# Questions at the surface of peptidyl-tRNA hydrolase

Q: What is the target, and where does the antibody sit?

A: The target is peptidyl-tRNA hydrolase, an enzyme that frees tRNA from stalled peptides; the chain shown may be one domain of it. The binder is an antibody Fv, a heavy and a light variable domain.

Target sequence: MSTKQAVVVRTDLGMGTGKLAAQVAHASLSAYEDTGAKTRRAWKGEGQTKVVLKAAGESQVFELADRAGREGLPHAVIRDAGRTQLDSGTVTTLAVGPGEESTVDKVTGDLSLY

Starting design: VH: QVQLVQSGAEVKKPGASVKVSCKASGYTFDDYDINWVRQAPGQGLEWMGWIVDDYEPPNYAQKVQGRVTMTADTSTSTAYMDLRSLRSDDTAVYYCARQELPPGSYYYIGMAVWGQGTTVTVSS VL: DIVMTQTPLSLSVTPGQPASISCKSSQSLDPPYRPTKLYWYLQKPGQPPQLLIYEVSKRFSGVPDRFSGSGSGTDFTLKISRVEAEDVGIYYCMQNLNNLPTFGQGTKVEIK

Co-folded model of the target and the binder:
């Protein structure tokens, strides 16, 4: 089984590099924690392949999260805690997967690489 | 049919150890996590831990941390819970339970398949 | 550990009447990044627990639609629209926010 995880970031927020990296890491871990044993084993054994993709705004993030749920993929929507200039609870990132590559692509395959 | 069949009742003295087995059938054993949940007489449910494959450390409830070891033998499709340094308040029915993955799903939705329970009595 | 507090601890219901069970958590279960991991289980007399509800409000396969779950944050509710004799048992809520599940104390539902 070829596996991957897609992490979708909002480019409309202007996050600094460090904040973006932290939000991606948080999303990746949170989605992984819900993943079934077979998929966890495969993804870790294949090097935890990830792609980072762009979303235009909050509504697209929720649409993708909903689609991930319908495809049976683990997913996590990350909200900022309000420590920065972003409003508390601002949606920043979404992780989709890990899962079979073809299934992840059904959700995020049309998105551009970051 | 997916089934979990547990070993029989055990009577132990304080300070001893007990090892409860949970034999799985009807599915690919190492594709799912097994949880252990216990229930003292007349009391509620208490989650004890879950066993992960060889790629992750097991996860245990704080109350039993240091006294429990959960293992699995893929060749026999059997999970084990070894509880050491038994005390009278470890008297309980011990359940194994499998997390459920709906068809076409990659993530768990709860413990849907349970073993029949194993009564462990710790008394002088 | 997240403490789950159920009320009432015991409920006696005339058949056909509704029942409502509250479950409160010691901290918010609305995670910033995943679906809310709040579950309801039923343990009928002499049986292992059975899964009723996951993700606050989703019924597990085969669970009758008279069972419904709702809530958010720290406050969650299981409702039985019309209690039947087969619904007798102890109901537990459970959370799994940080992969350290904890159960409520249980609510015993009996028929009057």

Binder residues carry the prefix H: or L: and are counted straight along each chain, not by an antibody scheme. Residues without a prefix belong to the target. All structures and outcomes here are computed by a structural model, not measured, so they are plausible but unverified.

The site joins a helix (Tyr32 to Lys44), part of a second helix (Phe62 to Glu71), the loop after it and a strand (His75 to Arg79). Basic Arg40, Arg41 and Lys44 lie near acidic Glu33, Asp34 and Asp66. In the starting model, heavy-chain acids meet the basic patch, the tyrosines of CDR-H3 cover the loops around Gly36 and Gly72, and CDR-L1 reaches the acids and the strand.

Each round tests swaps on the parent, the best design so far.

## 1. L:R34K with L:K37Y

Q: Both swaps are in CDR-L1. In the parent, L:Arg34 forms a salt bridge with Glu33, and L:Lys37 forms one with Asp34. Compare the double variant with the parent: which is predicted to bind the target more tightly?

A: The parent, by the model's ranking, so neither swap is kept. L:Lys34 now pairs with Asp34 and packs against Ala76, while L:Tyr37 keeps only a hydrogen bond and packing at Asp34. A likely factor is that tyrosine has no positive charge to offer this acid, though the pair is not separated.

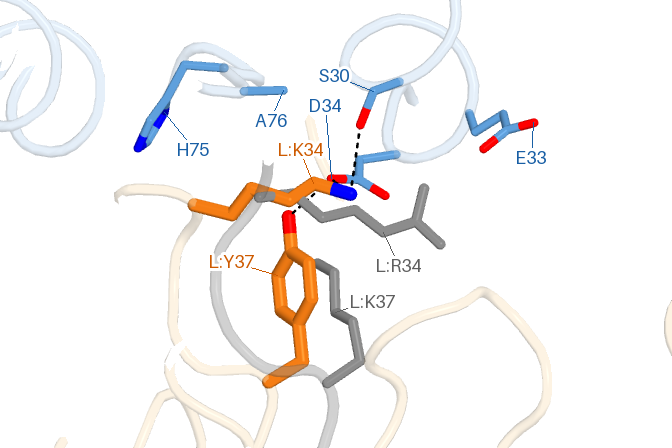
Close-up of L:R34K and L:K37Y near Glu33, Asp34 and Ala76, with the old side chains gray, the new ones orange and the target's residues blue. Only one of the repeated predictions is pictured each time, with dashes for its possible hydrogen bonds; only those that persist from model to model count as bonds in the text.

## 2. L:P31I, L:P32E and L:P35R

Q: Three CDR-L1 prolines are replaced. L:Pro31 has no lasting contact, L:Pro32 grazes Val77, Ile78 and Arg79, and L:Pro35 grazes His75. Is the triple swap a predicted upgrade?

A: Yes, a predicted upgrade, and all three swaps enter the new parent. L:Arg35 forms a salt bridge with Asp34 and packs on His75, L:Glu32 packs on Ala76, and L:Ile31 lightly touches Val77 and Arg79. L:Arg34, itself unchanged, now pairs with Asp66. The added charge opposite Asp34 probably helps, but the gain belongs to the trio.

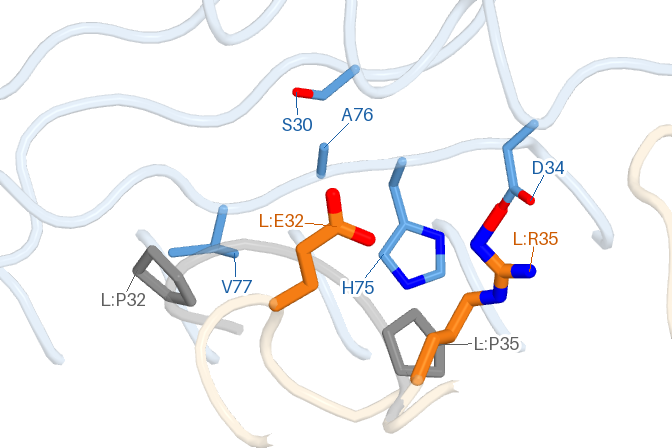
Close-up of L:P32E and L:P35R near Asp34, His75 and Ala76, with the old binder laid onto the new pose.

## 3. H:D30S, H:D31T and L:R35P

Q: In CDR-H1, H:Asp30 and H:Asp31 both form salt bridges with Arg41; H:Asp30 also gives a backbone hydrogen bond to it, and H:Asp31 packs on Lys38. L:Arg35 holds Asp34 and His75. How should this variant be ranked against the parent in predicted binding?

A: Far below the parent, which stays. The model cannot place any of the three new residues with confidence. The swaps remove two negative charges facing a basic patch and one positive charge facing an acid, a plausible cause, though their shares are unknown.

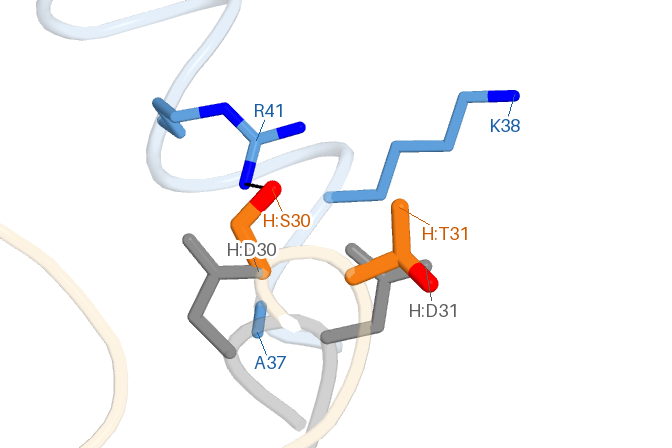
Close-up of H:D31T and H:D30S near Ala37, Lys38 and Arg41.

## 4. H:D33N, L:I31P and L:R35P

Q: H:Asp33 in CDR-H1 forms a salt bridge with Arg40. L:Ile31 grazes Val77 and Arg79, and L:Arg35 grips Asp34 and His75. Compare the triple variant with the parent: which is predicted to bind more tightly?

A: The parent is, so it is retained. H:Asn33 merely brushes Ala37, L:Pro31 has no stable contact and L:Pro35 only skims His75. The salt bridge between L:Arg34 and Asp66 also disappears. Asparagine is close to aspartate in size but neutral, so lost charge pairing is the likely theme on both chains.

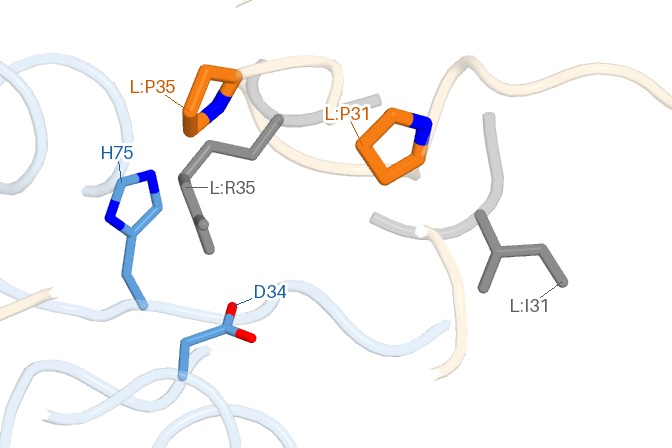
Close-up of L:R35P and L:I31P near Asp34 and His75.

## 5. H:D33H, H:Y107L and H:Y108F

Q: H:Asp33 pairs with Arg40. In CDR-H3, H:Tyr107 packs over Asp34, Gly72, Leu73 and Pro74. H:Tyr108 pairs backbone to backbone with Asp34, packs on Thr35 and Gly36, and its side chain hydrogen-bonds to the backbone of Ala37. Is this triple swap a predicted upgrade?

A: No, a large predicted downgrade; the parent is unchanged. H:His33 packs on Ala37 and Arg40 without the salt bridge. H:Leu107 loses Gly72, and H:Phe108 keeps its packing but neither hydrogen bond. Phenylalanine has no hydroxyl, which probably explains the lost Ala37 bond, but not how the damage divides.

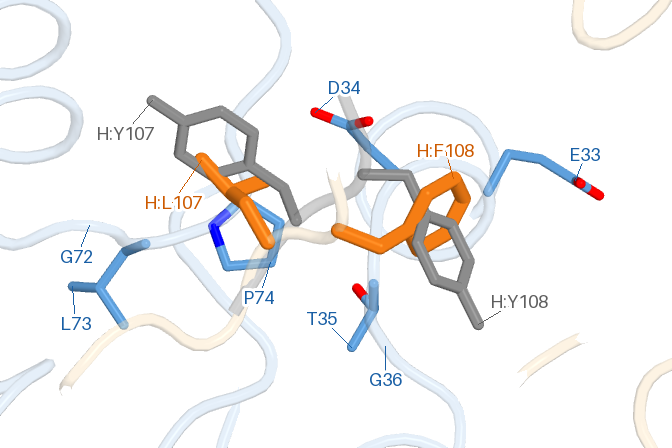
Close-up of H:Y107L and H:Y108F near Asp34, Thr35, Gly36, Gly72, Leu73 and Pro74.

## 6. H:D54P, L:E32D and L:R34K

Q: H:Asp54 in CDR-H2 has no lasting contact. L:Glu32 packs on Ala76, and L:Arg34 packs on and forms a salt bridge with Asp66. How should this variant be ranked against the parent in predicted binding?

A: Above the parent, and all three swaps carry forward. L:Asp32 packs on Ala76 and Val77, and its side chain hydrogen-bonds to the backbone of Val77. L:Lys34 keeps the salt bridge with Asp66, while H:Pro54 still touches nothing. The shorter acid may suit the strand better, but this round does not isolate it.

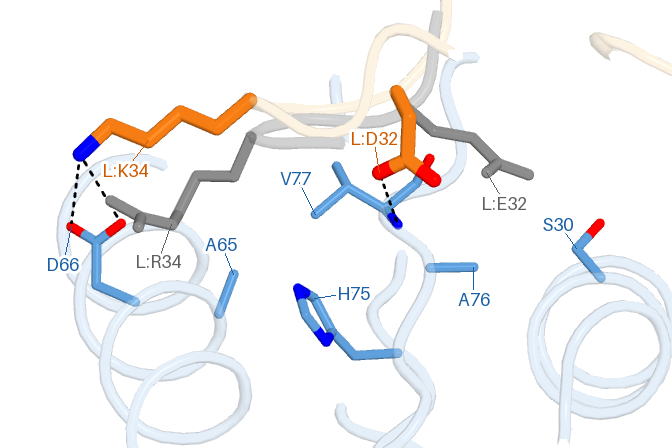
Close-up of L:E32D and L:R34K near Asp66, Ala76 and Val77.

## 7. H:V52A with H:Y108F

Q: H:Val52 in CDR-H2 packs on Ala37 and Arg40. H:Tyr108 has its backbone pairing with Asp34, packing on Thr35 and Gly36, and a side-chain hydrogen bond to the backbone of Ala37. Compare the variant with the parent: which is predicted to bind more tightly?

A: The parent, by a wide predicted margin, and it stands. H:Ala52 only grazes Arg40. H:Phe108 keeps the Asp34 pairing this time but loses the Ala37 bond. A smaller side chain and a missing hydroxyl are both plausible costs. L:Asp32 also loses its hold on the strand.

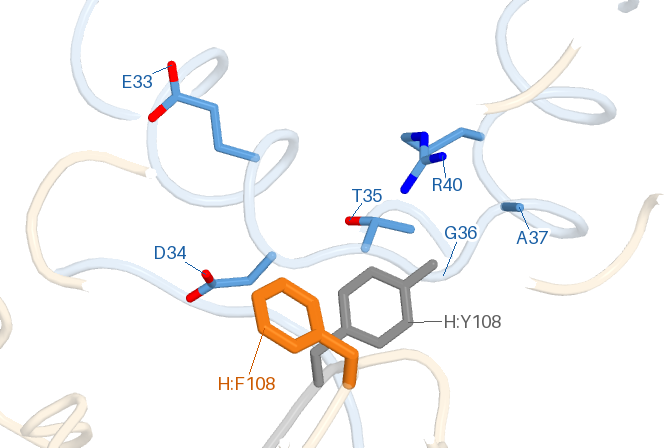
Close-up of H:Y108F near Asp34, Thr35, Gly36 and Ala37.

## 8. H:P103E with L:F60A

Q: H:Pro103 lies in CDR-H3 and L:Phe60 in CDR-L2. Neither has a stable target contact. Is the pair a predicted upgrade?

A: No, a predicted downgrade, so the parent carries on. Neither new residue gains a lasting contact. Elsewhere, L:Asp32 loses its contacts with Val77, and L:Ile31 its backbone hydrogen bond to Arg79. The contacts do not show why swaps away from the target would cause this.

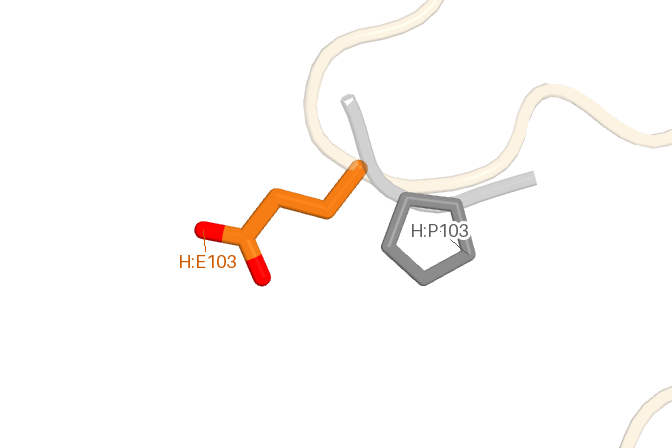
Close-up of H:P103E, with no target residue near enough to be drawn.

## 9. H:Y107S with L:Y33K

Q: H:Tyr107 packs on Asp34, Gly72, Leu73, Pro74 and His75. L:Tyr33 in CDR-L1 packs on Phe62, Ala65, Asp66 and Val77, and hydrogen-bonds to Asp66. How should the variant be ranked against the parent in predicted binding?

A: Below the parent, which remains in place. H:Ser107 merely skims its old neighbors apart from His75, and L:Lys33 has no steady contact, even with acidic Asp66 nearby. Both swaps remove an aromatic ring, so lost packing is the likeliest shared reason.

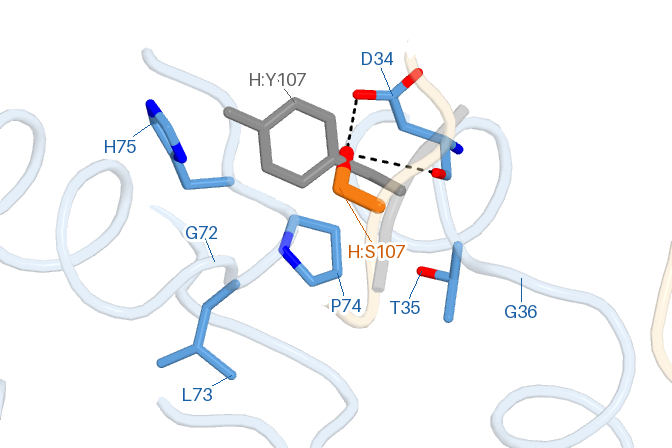
Close-up of H:Y107S near Asp34, Gly72, Leu73, Pro74 and His75.

## 10. L:Y33F with L:R35H

Q: L:Tyr33 packs around Phe62 and hydrogen-bonds to Asp66. L:Arg35 forms a salt bridge with Asp34, packs on His75 and hydrogen-bonds to its backbone. Compare the variant with the parent: which is predicted to bind more tightly?

A: The parent, and the predicted gap is large; neither swap is adopted. L:Phe33 loses all its steady contacts, and L:His35 keeps only the packing on His75. Phenylalanine cannot replace tyrosine's hydroxyl, and histidine makes no salt bridge here. Either could contribute.

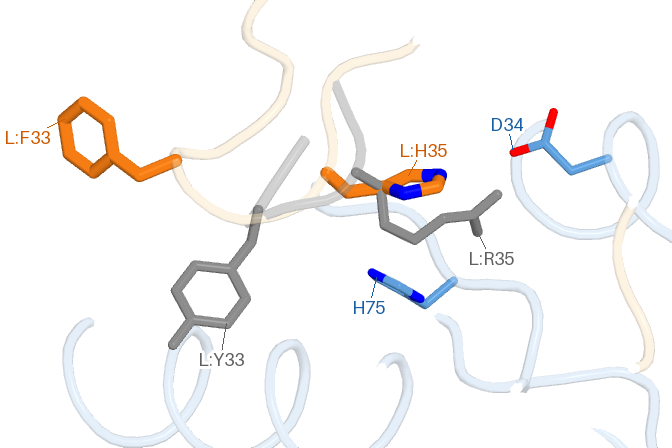
Close-up of L:Y33F and L:R35H near Asp34 and His75, with the old binder laid onto the new pose.

## 11. H:W50E with L:I31V

Q: H:Trp50 in CDR-H2 barely reaches Arg40. L:Ile31 gives a backbone hydrogen bond to Arg79. Is this pair a predicted upgrade?

A: Yes, a predicted upgrade, and both swaps join the new parent. H:Glu50 has no lasting contact, and L:Val31 just grazes Val77 and Arg79. The backbone of L:Asp32 now hydrogen-bonds to Arg79. These small shifts do not fully explain the gain or say which swap matters.

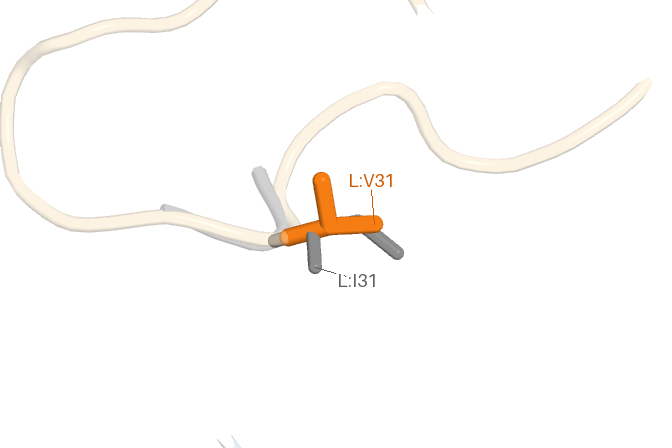
Close-up of L:I31V, with no target residue near enough to be drawn.

## 12. H:L101R, H:Y107S and L:R35K

Q: H:Leu101 in CDR-H3 packs on Gly36. H:Tyr107 covers Asp34 and the Gly72 to His75 stretch, and L:Arg35 holds Asp34 and His75. How should the variant be ranked against the parent in predicted binding?

A: Far below the parent, which is kept. L:Lys35 preserves every listed contact of the arginine. H:Arg101 hydrogen-bonds to the backbones of Glu33 and Thr35 but sits near Arg40, where like charges probably repel. H:Ser107 makes no lasting contact, and the salt bridge between H:Asp33 and Arg40 is lost.

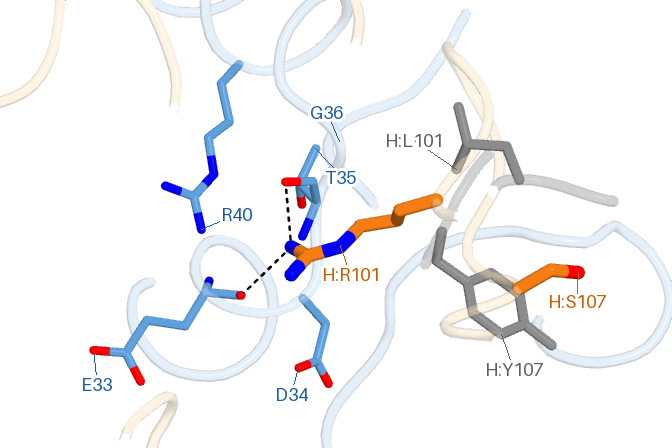
Close-up of H:Y107S and H:L101R near Glu33, Asp34, Thr35, Gly36 and Arg40, with the old binder laid onto the new pose.

## 13. H:D33N, L:V31L and L:D32P

Q: H:Asp33 pairs with Arg40, and L:Val31 grazes Val77 and Arg79. L:Asp32 packs on Ala76 and Val77, hydrogen-bonds to the backbone of Val77, and gives a backbone hydrogen bond to Arg79. Compare the variant with the parent: which is predicted to bind more tightly?

A: The parent, with a large predicted advantage, so nothing changes. H:Asn33 and L:Leu31 make no steady contact, and L:Pro32 packs only on Arg79. Proline has no acidic group to replace aspartate's bond to the strand, a likely part of the loss.

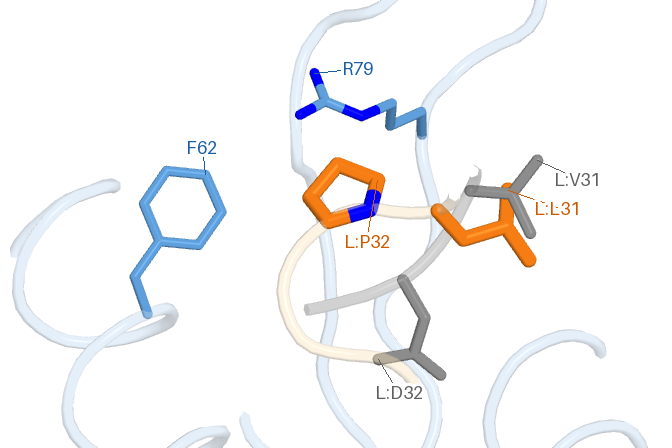
Close-up of L:D32P and L:V31L near Phe62 and Arg79, with the old binder laid onto the new pose.

## 14. H:G104Y, L:D32P and L:K34R

Q: H:Gly104 in CDR-H3 grazes Glu71 and Gly72. L:Asp32 holds Ala76, Val77 and Arg79, and L:Lys34 forms a salt bridge with Asp66. Is this triple swap a predicted upgrade?

A: No, a steep predicted downgrade, and the parent survives intact. H:Tyr104 touches no more than glycine did. L:Pro32 loses all steady contact, and L:Arg34 leaves Asp66 to brush Ser30. Arginine keeps the positive charge, so its different size and shape may matter, but the round cannot isolate that.

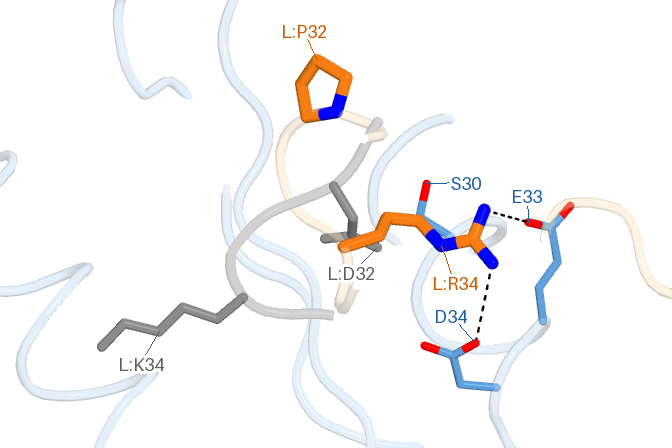
Close-up of L:D32P and L:K34R near Ser30, Glu33 and Asp34, with the old binder laid onto the new pose.

## 15. H:V52Y with L:Y33F

Q: H:Val52 lightly touches Ala37 and Arg40. L:Tyr33 packs on Phe62, Ala65, Asp66 and Val77, with a hydrogen bond to Asp66. How should the variant be ranked against the parent in predicted binding?

A: Far below the parent, which holds its place. H:Tyr52 gains packing on Arg40. L:Phe33 still packs on Phe62 and Val77 but loses Ala65 and Asp66. The missing hydroxyl probably accounts for the lost hydrogen bond; the effect of the larger H:Tyr52 remains unclear.

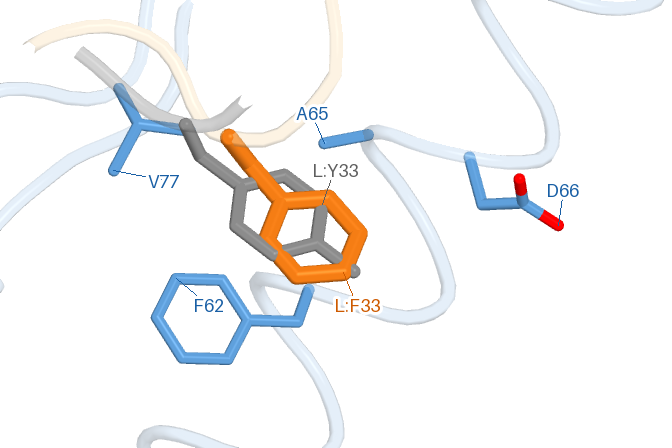
Close-up of L:Y33F near Phe62, Ala65, Asp66 and Val77.

## 16. H:Y106E with L:D32E

Q: H:Tyr106 in CDR-H3 pairs through its backbone with Gly36 and Gly72. L:Asp32 holds Ala76, Val77 and Arg79. Compare the variant with the parent: which is predicted to bind more tightly?

A: The parent, so both swaps are dropped. H:Glu106 keeps the backbone pairings and adds a hydrogen bond to Thr39 and packing on Pro74. L:Glu32 only skims Ser30, Ala76 and Val77. Its acid has the same charge but a longer chain, which may fit the strand less well.

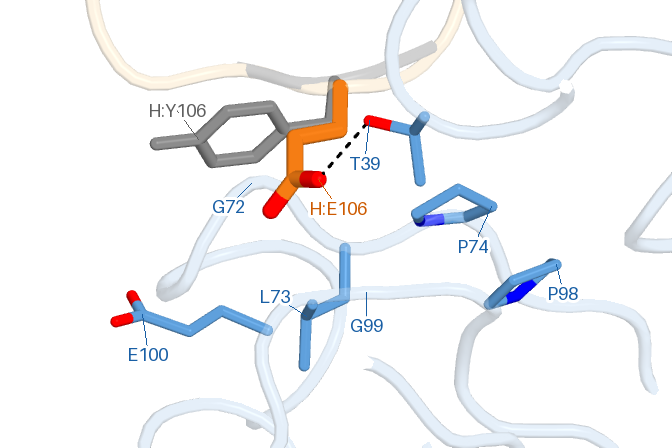
Close-up of H:Y106E near Thr39, Gly72, Leu73 and Pro74.

## 17. H:D53K with L:Y33K

Q: H:Asp53 in CDR-H2 grazes Arg41. L:Tyr33 packs around Phe62 and hydrogen-bonds to Asp66. Is this pair a predicted upgrade?

A: No, a severe predicted downgrade; the parent stays. H:Lys53 gives a backbone hydrogen bond to Arg40, but its side chain brings positive charge to an already basic patch, a plausible penalty. H:Glu56 loses its salt bridge with Arg40, and L:Lys33 again finds no steady contact.

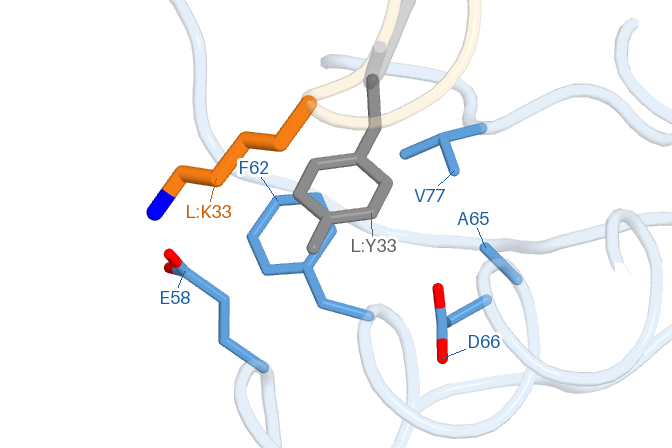
Close-up of L:Y33K near Phe62, Ala65, Asp66 and Val77.

## The overall best

Q: Which design finishes on top?

A: The parent formed in round 11. It differs from the start by H:W50E, H:D54P, L:P31V, L:P32D, L:R34K and L:P35R, and is predicted to bind far better, with a confidently modelled interface.

Final design: VH: QVQLVQSGAEVKKPGASVKVSCKASGYTFDDYDINWVRQAPGQGLEWMGEIVDPYEPPNYAQKVQGRVTMTADTSTSTAYMDLRSLRSDDTAVYYCARQELPPGSYYYIGMAVWGQGTTVTVSS VL: DIVMTQTPLSLSVTPGQPASISCKSSQSLDVDYKRTKLYWYLQKPGQPPQLLIYEVSKRFSGVPDRFSGSGSGTDFTLKISRVEAEDVGIYYCMQNLNNLPTFGQGTKVEIK

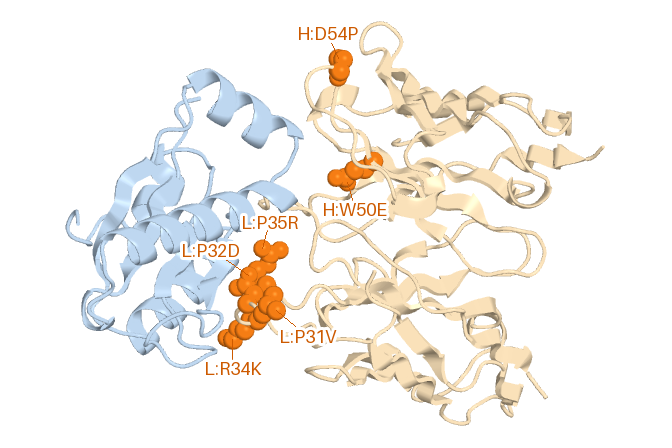
The whole final complex, with the target pale blue, the binder pale orange and the side chains that differ from the start shown as orange spheres.

## What this target wants from a binder

Q: What do the predictions favor?

A: On the heavy chain, they favor acids facing the basic helix: H:Asp30 and H:Asp31 at Arg41, H:Asp33 at Arg40, and H:Glu56 at Arg40 and Lys44. Every variant that neutralizes one of the first three ranks lower, always alongside other swaps. Adding positive charge here, as at H:53 or H:101, looks unwise.

In CDR-H3, they favor tyrosine at H:107 for broad packing and at H:108 for its bond to the backbone of Ala37. H:Val52 is best left alone, since both smaller and larger replacements appear in losing variants.

On the light chain, they favor a positive residue at L:35 for Asp34, with arginine the proven choice only within the model; lysine keeps the contacts, but its own effect is untested. Lysine at L:34 suits Asp66, and aspartate at L:32 suits the strand better than proline or, probably, glutamate. L:Tyr33 appears to need both its ring and its hydroxyl. Because every round combines swaps, these remain leads to test singly, not settled rules.